The starting design is a nanobody that sits against the PH domain of mouse Rhotekin-2, using all three CDR loops and part of its framework.

The target sequence is: ADAFAGFLNEQQTGKGLVGWRRLYCALRGGKLRCFYGPEEIEAKVEPALVVPIDKETRIQAVEKDSKKMHCFSVLSTAAGRAVSHIFAADSLADFQEWMGAFRQHFF

The nanobody starts as: EVQLVESGGGLVQTGDSLRLSCAASGSIGGDGPRAWFRQAPGKQRELVARVDDKSNPPYADFAKVRFTISRDTAKQTVYLQMSSLRPEDTAVYYCAVYGESSRYWGQGTQVTVSS

Computed backbone of the complex, before any changes:
Amino acid sequence: ADAFAGFLNEQQTGKGLVGWRRLYCALRGGKLRCFYGPEEIEAKVEPALVVPIDKETRIQAVEKDSKKMHCFSVLSTAAGRAVSHIFAADSLADFQEWMGAFRQHFF
Amino acid sequence: EVQLVESGGGLVQTGDSLRLSCAASGSIGGDGPRAWFRQAPGKQRELVARVDDKSNPPYADFAKVRFTISRDTAKQTVYLQMSSLRPEDTAVYYCAVYGESSRYWGQGTQVTVSS
Repeated sequence: ADAFAGFLNEQQTGKGLVGWRRLYCALRGGKLRCFYGPEEIEAKVEPALVVPIDKETRIQAVEKDSKKMHCFSVLSTAAGRAVSHIFAADSLADFQEWMGAFRQHFF
Repeated sequence: EVQLVESGGGLVQTGDSLRLSCAASGSIGGDGPRAWFRQAPGKQRELVARVDDKSNPPYADFAKVRFTISRDTAKQTVYLQMSSLRPEDTAVYYCAVYGESSRYWGQGTQVTVSS
């Protein structure tokens, strides 16, 4: 079974605009795999986003000036490059669950 | 405020092809992906394919070889080209539009494949 899964909003930037997409994200096996919904897992399609979660990964609460609260950044290294993603949980409780799940994954 | 209308369904024979269309009207909440889903009698609705501007479209395993999803952004229309249809493809096919916080659905179009 997955260690932890749930919806997150993932920040999208492009052409000077900030937007969000809603993803169903599962933390398992040193990776955060994000889909547009659990039905994509059932369909066996590739995730929309895969973020490595290892000892080099840095996860920090962040404050954004948008309409989103409960934000955190995930800074990871892929192919020698640092890559940062901003997520927003739906509530403080969800945020705390995600932080706990990430912490458990490192141990 | 987003209205989605599917068309192109019908009764066909095994081996036939069909092209489904989904036209969107009204206000659009963003440039999020479009998708086709299907629901056979007695089964859960399942993803067929999704399309966006950033990557190759993902397909469910059953659709990878025989179906092609495409999008005409100017017409706000998404298509599903279905080839080599089989009786197990019989279902209501729905299109979906992904907004930032919600997903919008069409009414569905019936596809029936006889043996």

Every structure and outcome here comes from prediction, and nothing has been measured. Numbering runs sequentially along each chain, without an antibody scheme.

The binder's Pro33, Arg50 and Tyr98 gather around target Tyr36, while its Arg50 and Arg103 form salt bridges with target Glu40 and Glu39, respectively. From the framework, Phe37 rests on target Glu39, and Leu47 covers target Glu40, Ala43 and Val45. Each mutant is built on the running best, initially this design, and compared with it.

We begin with Lys54Tyr in CDR2 and Glu100Gly in CDR3. Lys54 has no lasting contact, while Glu100 hydrogen-bonds to the backbone of target Trp20. The mutant is inferior by the score. Tyr54 finds no partner and Gly100 only grazes target Trp20 and Arg22, so the lost hydrogen bond is a plausible cause, though the changes are not separated.

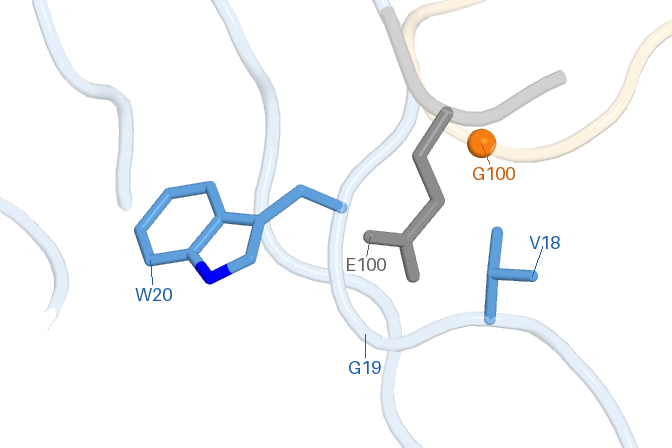
Glu100Gly beside target Val18, Gly19 and Trp20, with the old side chain gray, the new orange and the target blue. The close-ups each come from a single predicted structure, whose polar contacts are dashed; some don't hold up in repeat predictions, and the text doesn't count them.

Glu100Ile, alone, replaces that same hydrogen-bonding glutamate with a branched hydrocarbon. By the score, it is far inferior. Ile100 hardly reaches target Trp20 and Arg22, suggesting that this stretch of backbone prefers a polar partner.

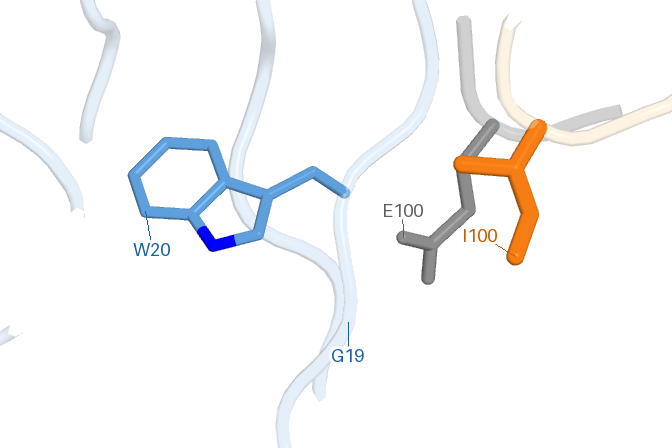
Glu100Ile beside target Gly19 and Trp20.

Next come Pro33Phe in CDR1 and Arg50Gln in CDR2. Both old residues lie against target Tyr36, and Arg50 also pairs with target Glu40. This mutant scores as far inferior and cannot be placed reliably on the target. Crowding by the ring or loss of the charge could be responsible.

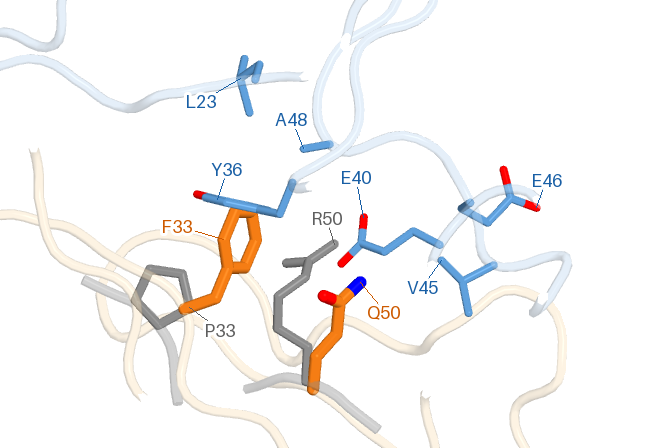
Arg50Gln and Pro33Phe, overlaid on the earlier pose, near target Tyr36 and Glu40.

Asp53Glu adds one methylene to a CDR2 residue that has no stable contact. The result is superior by the score and becomes the running best. Glu53 has no steady partner in this model either, and binder Asp61 loses its packing against target Lys44, so the contacts do not explain the gain.

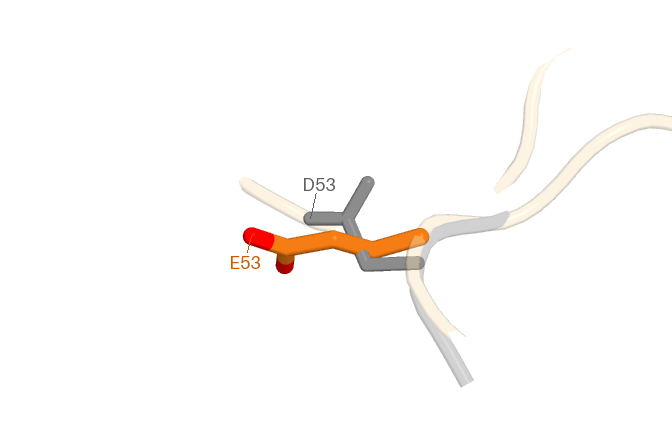
Asp53Glu, with no target residue near enough to draw.

In CDR3, Tyr98Leu and Arg103Ile replace the ring on target Tyr36 and the charge paired with target Glu39. The score rates the pair inferior. Leu98 still meets Tyr36, and binder Gly99 gains a backbone hydrogen bond with target Arg22, but Ile103 holds nothing. The missing salt bridge may outweigh the new bond.

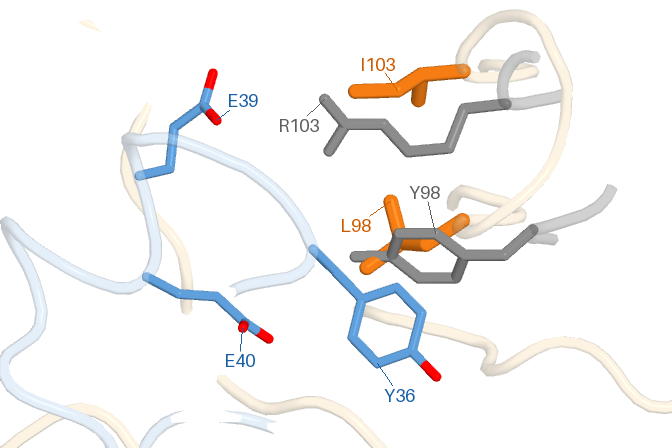
Tyr98Leu and Arg103Ile with target Tyr36, Glu39 and Glu40.

Now take Tyr59Ile in CDR2 with Ser101Asp in CDR3. Tyr59 skims target Ala43 and Val45, and Ser101 skims target Arg22. This mutant is superior by the score, and both changes carry forward. Asp101 forms a salt bridge with target Lys68, while Ile59 just brushes Val45. Nearby, binder Ala60 packs against target Ala43, and binder Asp61 gains a backbone hydrogen bond to Ala43 and returns to target Lys44. Either the charge pair or this closer seating could account for the gain.

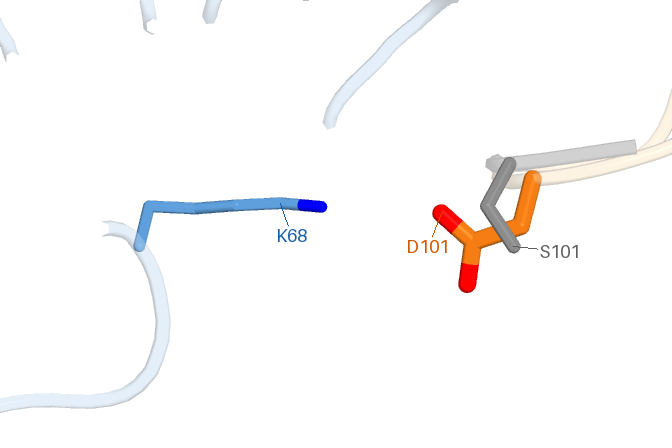
Ser101Asp with target Lys68.

Arg50Ile and Tyr98Arg alter two residues flanking target Tyr36, one of which also bridges to target Glu40. The outcome is far inferior by the score. The nanobody adopts a different pose, with Ile50 on the target's own Arg103 and Phe107, and Arg98 packing against that phenylalanine and bonding to its backbone. The pair seems to remove what anchors the original site.

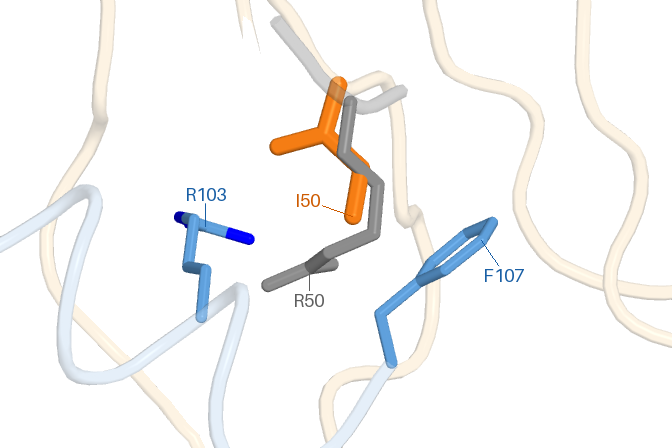
Arg50Ile near target Arg103 and Phe107, with the old binder overlaid on the new pose.

Glu100Met puts a flexible, uncharged chain where glutamate now both packs against target Trp20 and bonds to its backbone. It proves far inferior by the score. Met100 keeps the packing without the hydrogen bond, which points to the carboxylate as the valuable part.

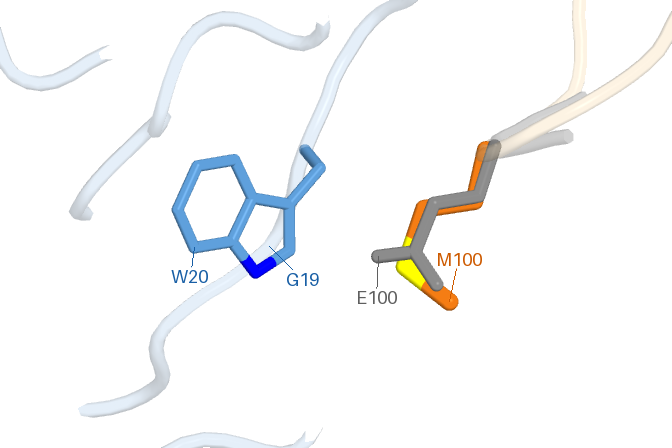
Glu100Met beside target Gly19 and Trp20.

The next mutant combines Pro58Met in CDR2 with Arg103Phe. Pro58 rests on target Val45, while binder Arg103 pairs with target Glu39 and bonds to the backbone of target Tyr36. By the score, the combination is far inferior. The pose shifts: Phe103 lies across target Tyr36, Gly37, Glu39 and Glu40, but Met58 has no regular partner, and binder Leu47 leaves target Glu40 and Ala43. The new contacts apparently cannot replace the salt bridge and the original framework fit.

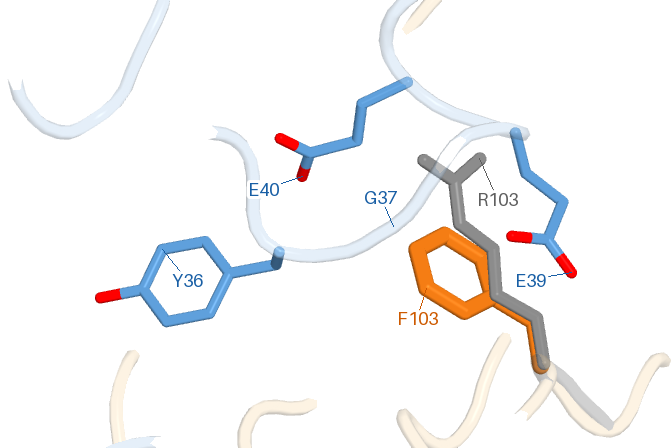
Arg103Phe near target Tyr36, Gly37, Glu39 and Glu40, with the old binder overlaid on the new pose.

Pro58Met appears again, now with Asp101Tyr, changing the partners of target Val45 and Lys68. This one scores as inferior. Met58 reaches target Val45 and Glu46, whereas Tyr101 only brushes target Arg22 and Lys68. The cost may lie in the lost charge pair or in the added bulk.

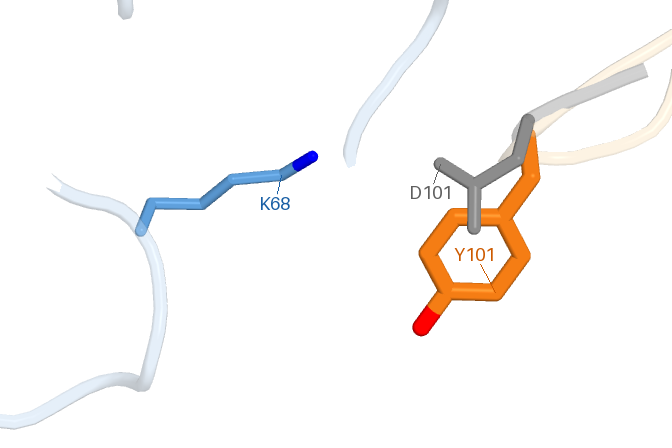
Asp101Tyr with target Lys68.

Ile59Asp places a charge on a CDR2 residue in light contact with target Val45. The score marks it far inferior, and no dependable pose emerges. Since tyrosine and isoleucine are both accommodated here, a carboxylate may disturb local packing or be repelled by target Glu46.

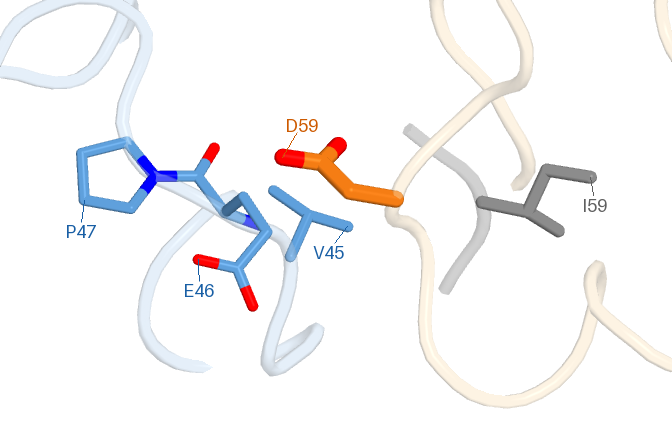
Ile59Asp, overlaid on the earlier pose, near target Val45, Glu46 and Pro47.

Pro33Ala and Pro58Ala exchange the prolines that sit on target Tyr36 and Val45. The mutant is superior by the score and takes over as the running best. Both alanines keep those contacts. Binder Arg50 adds a hydrogen bond to the backbone of target Glu46 and packing against target Ala48, and binder Asp52 meets Tyr36. In exchange, binder Ala60 leaves target Ala43, and binder Asp101 loses its bridge to target Lys68. Smaller, less constrained residues may let CDR2 settle closer, though neither change can be credited alone.

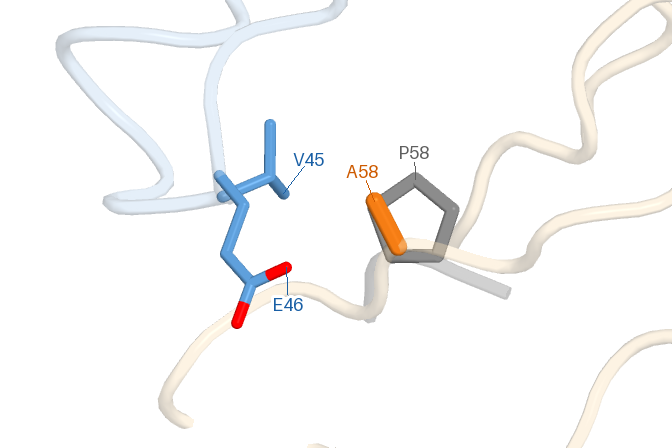
Pro58Ala beside target Val45 and Glu46.

Asp31Phe changes a CDR1 residue with no consistent contact, and it comes with Glu100Gly at the partner of target Trp20. Together they are inferior by the score. Phe31 finds target Gln12, Thr13 and Gly19, but Gly100 merely grazes target Arg22. The added packing probably fails to repay the loss of the glutamate.

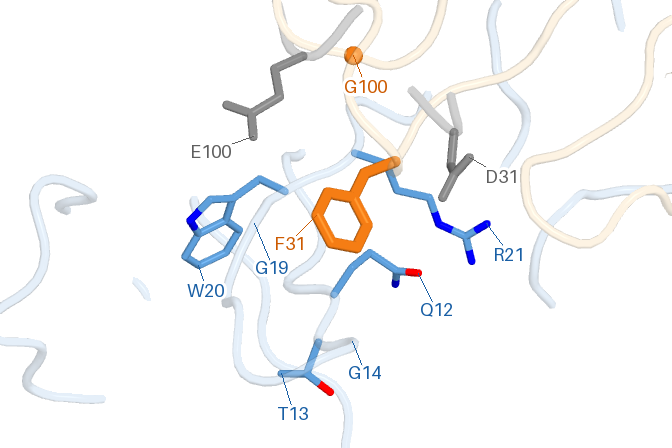
Asp31Phe and Glu100Gly near target Gln12, Thr13, Gly19 and Trp20, with the old binder overlaid on the new pose.

Arg50Tyr replaces an arginine that by now touches target Tyr36, Glu40, Glu46 and Ala48. This single change is far inferior by the score, leaving the binder's placement uncertain. A rigid, neutral ring presumably cannot reproduce arginine's combination of reach and charge.

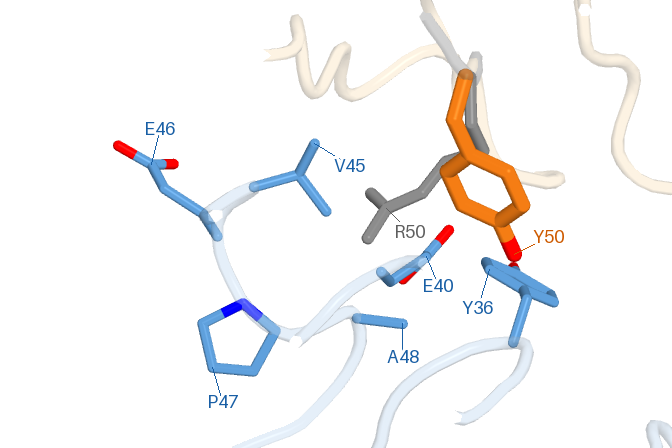
Arg50Tyr, overlaid on the earlier pose, near target Tyr36, Glu40, Glu46 and Ala48.

Arg50Asn shortens that same side chain, while Glu53Lys reverses a nearby charge. In the running best, Glu53 packs against target Gln12, pairs with target Arg21 and hydrogen-bonds to target Tyr36. The mutant comes out far inferior by the score. Asn50 still touches Tyr36 and hydrogen-bonds to target Glu40, but Lys53 only skims Gln12. Both salt bridges are gone, a likely cause, and Arg21 may repel the lysine.

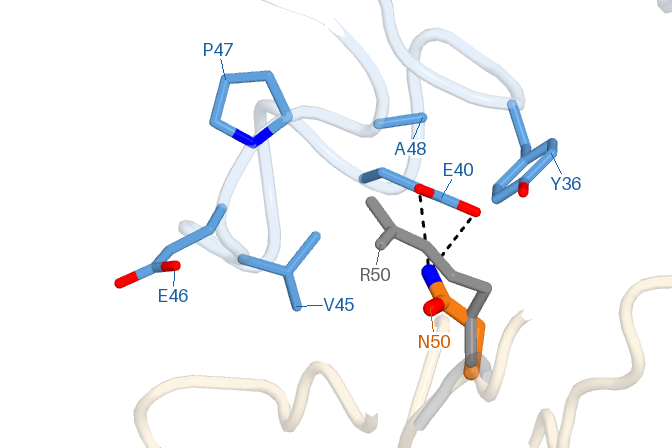
Arg50Asn with target Tyr36, Glu40, Glu46 and Ala48.

Asp31Asn in CDR1 and Ser55Gly in CDR2 alter two residues without stable target contacts. The score is about level, and the running best stays. Asn31 bonds to the backbone of target Gly16, while Gly55 remains free. A hydrogen bond at the rim may gain little over one made with water.

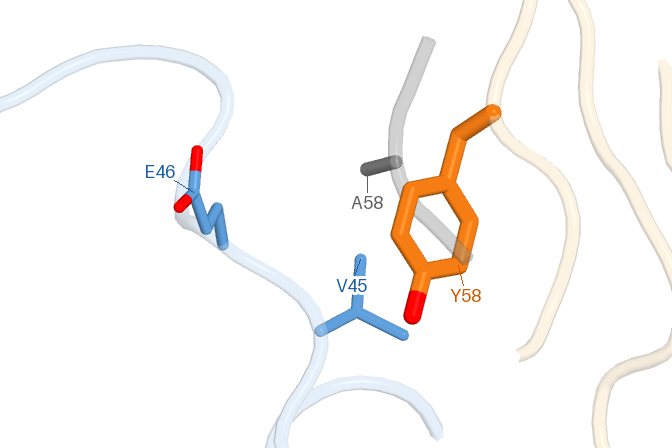
Asp31Asn beside target Lys15, Gly16 and Leu17.

Arg50Thr puts a short, branched side chain in place of the arginine spanning target Tyr36, Glu40, Glu46 and Ala48. By the score it is inferior. The binder takes a different pose, with Thr50 bonding to the backbone of target Glu39 and packing against target Glu39, Glu40 and Ala43. This suggests that the arginine helps set the binder's orientation.

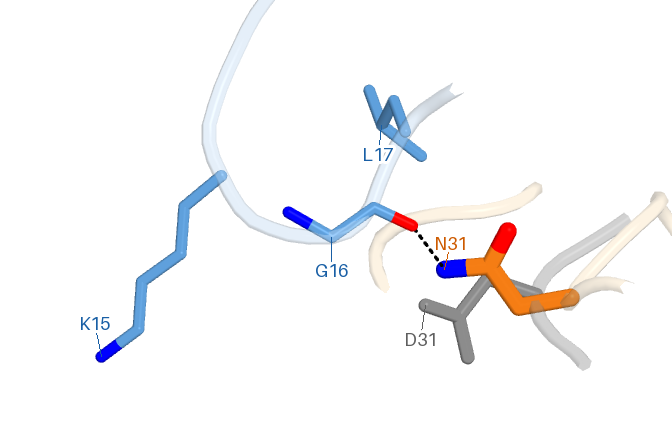
""



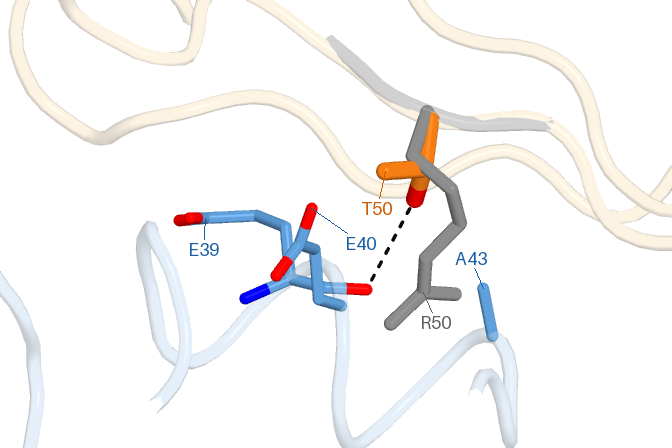
Arg50Thr near target Glu39, Glu40 and Ala43, with the old binder overlaid on the new pose.

The best design overall carries Pro33Ala, Asp53Glu, Pro58Ala, Tyr59Ile and Ser101Asp. It is far superior to the start by the score, and its interface is predicted with confidence.

Its sequence is: EVQLVESGGGLVQTGDSLRLSCAASGSIGGDGARAWFRQAPGKQRELVARVDEKSNPAIADFAKVRFTISRDTAKQTVYLQMSSLRPEDTAVYYCAVYGEDSRYWGQGTQVTVSS

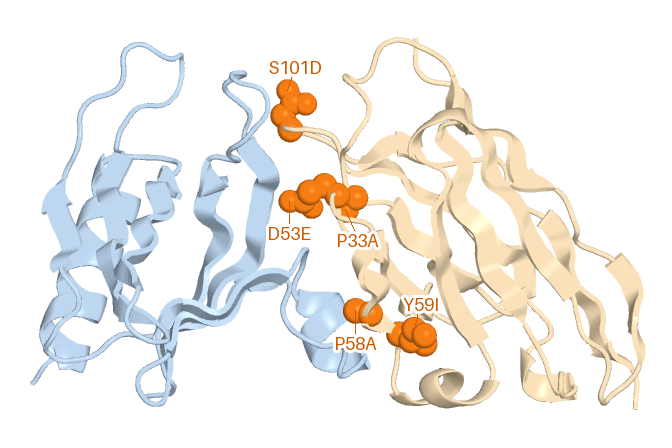
The whole final complex, with the target pale blue, the binder pale orange and the changed side chains as orange spheres.

So what does this target want? The predictions favor a binder that surrounds target Tyr36, here with Ala33, Arg50, Asp52 and Tyr98, and matches the charges around it. That means arginines at binder positions 50 and 103 for target Glu40 and Glu39, glutamate at 53 for target Arg21, and glutamate at 100 for the backbone of target Trp20. The framework supports these with hydrophobic Phe37 and Leu47 against the target's helix, and with a backbone hydrogen bond from Asp61 to target Ala43.

The predictions also favor small residues at binder positions 33 and 58, although these change only in pairs, and a hydrophobic residue over aspartate at 59. They disfavor every replacement tried for binder Arg50 or Glu100 and, more broadly, trading a well-placed charge for extra hydrophobic packing.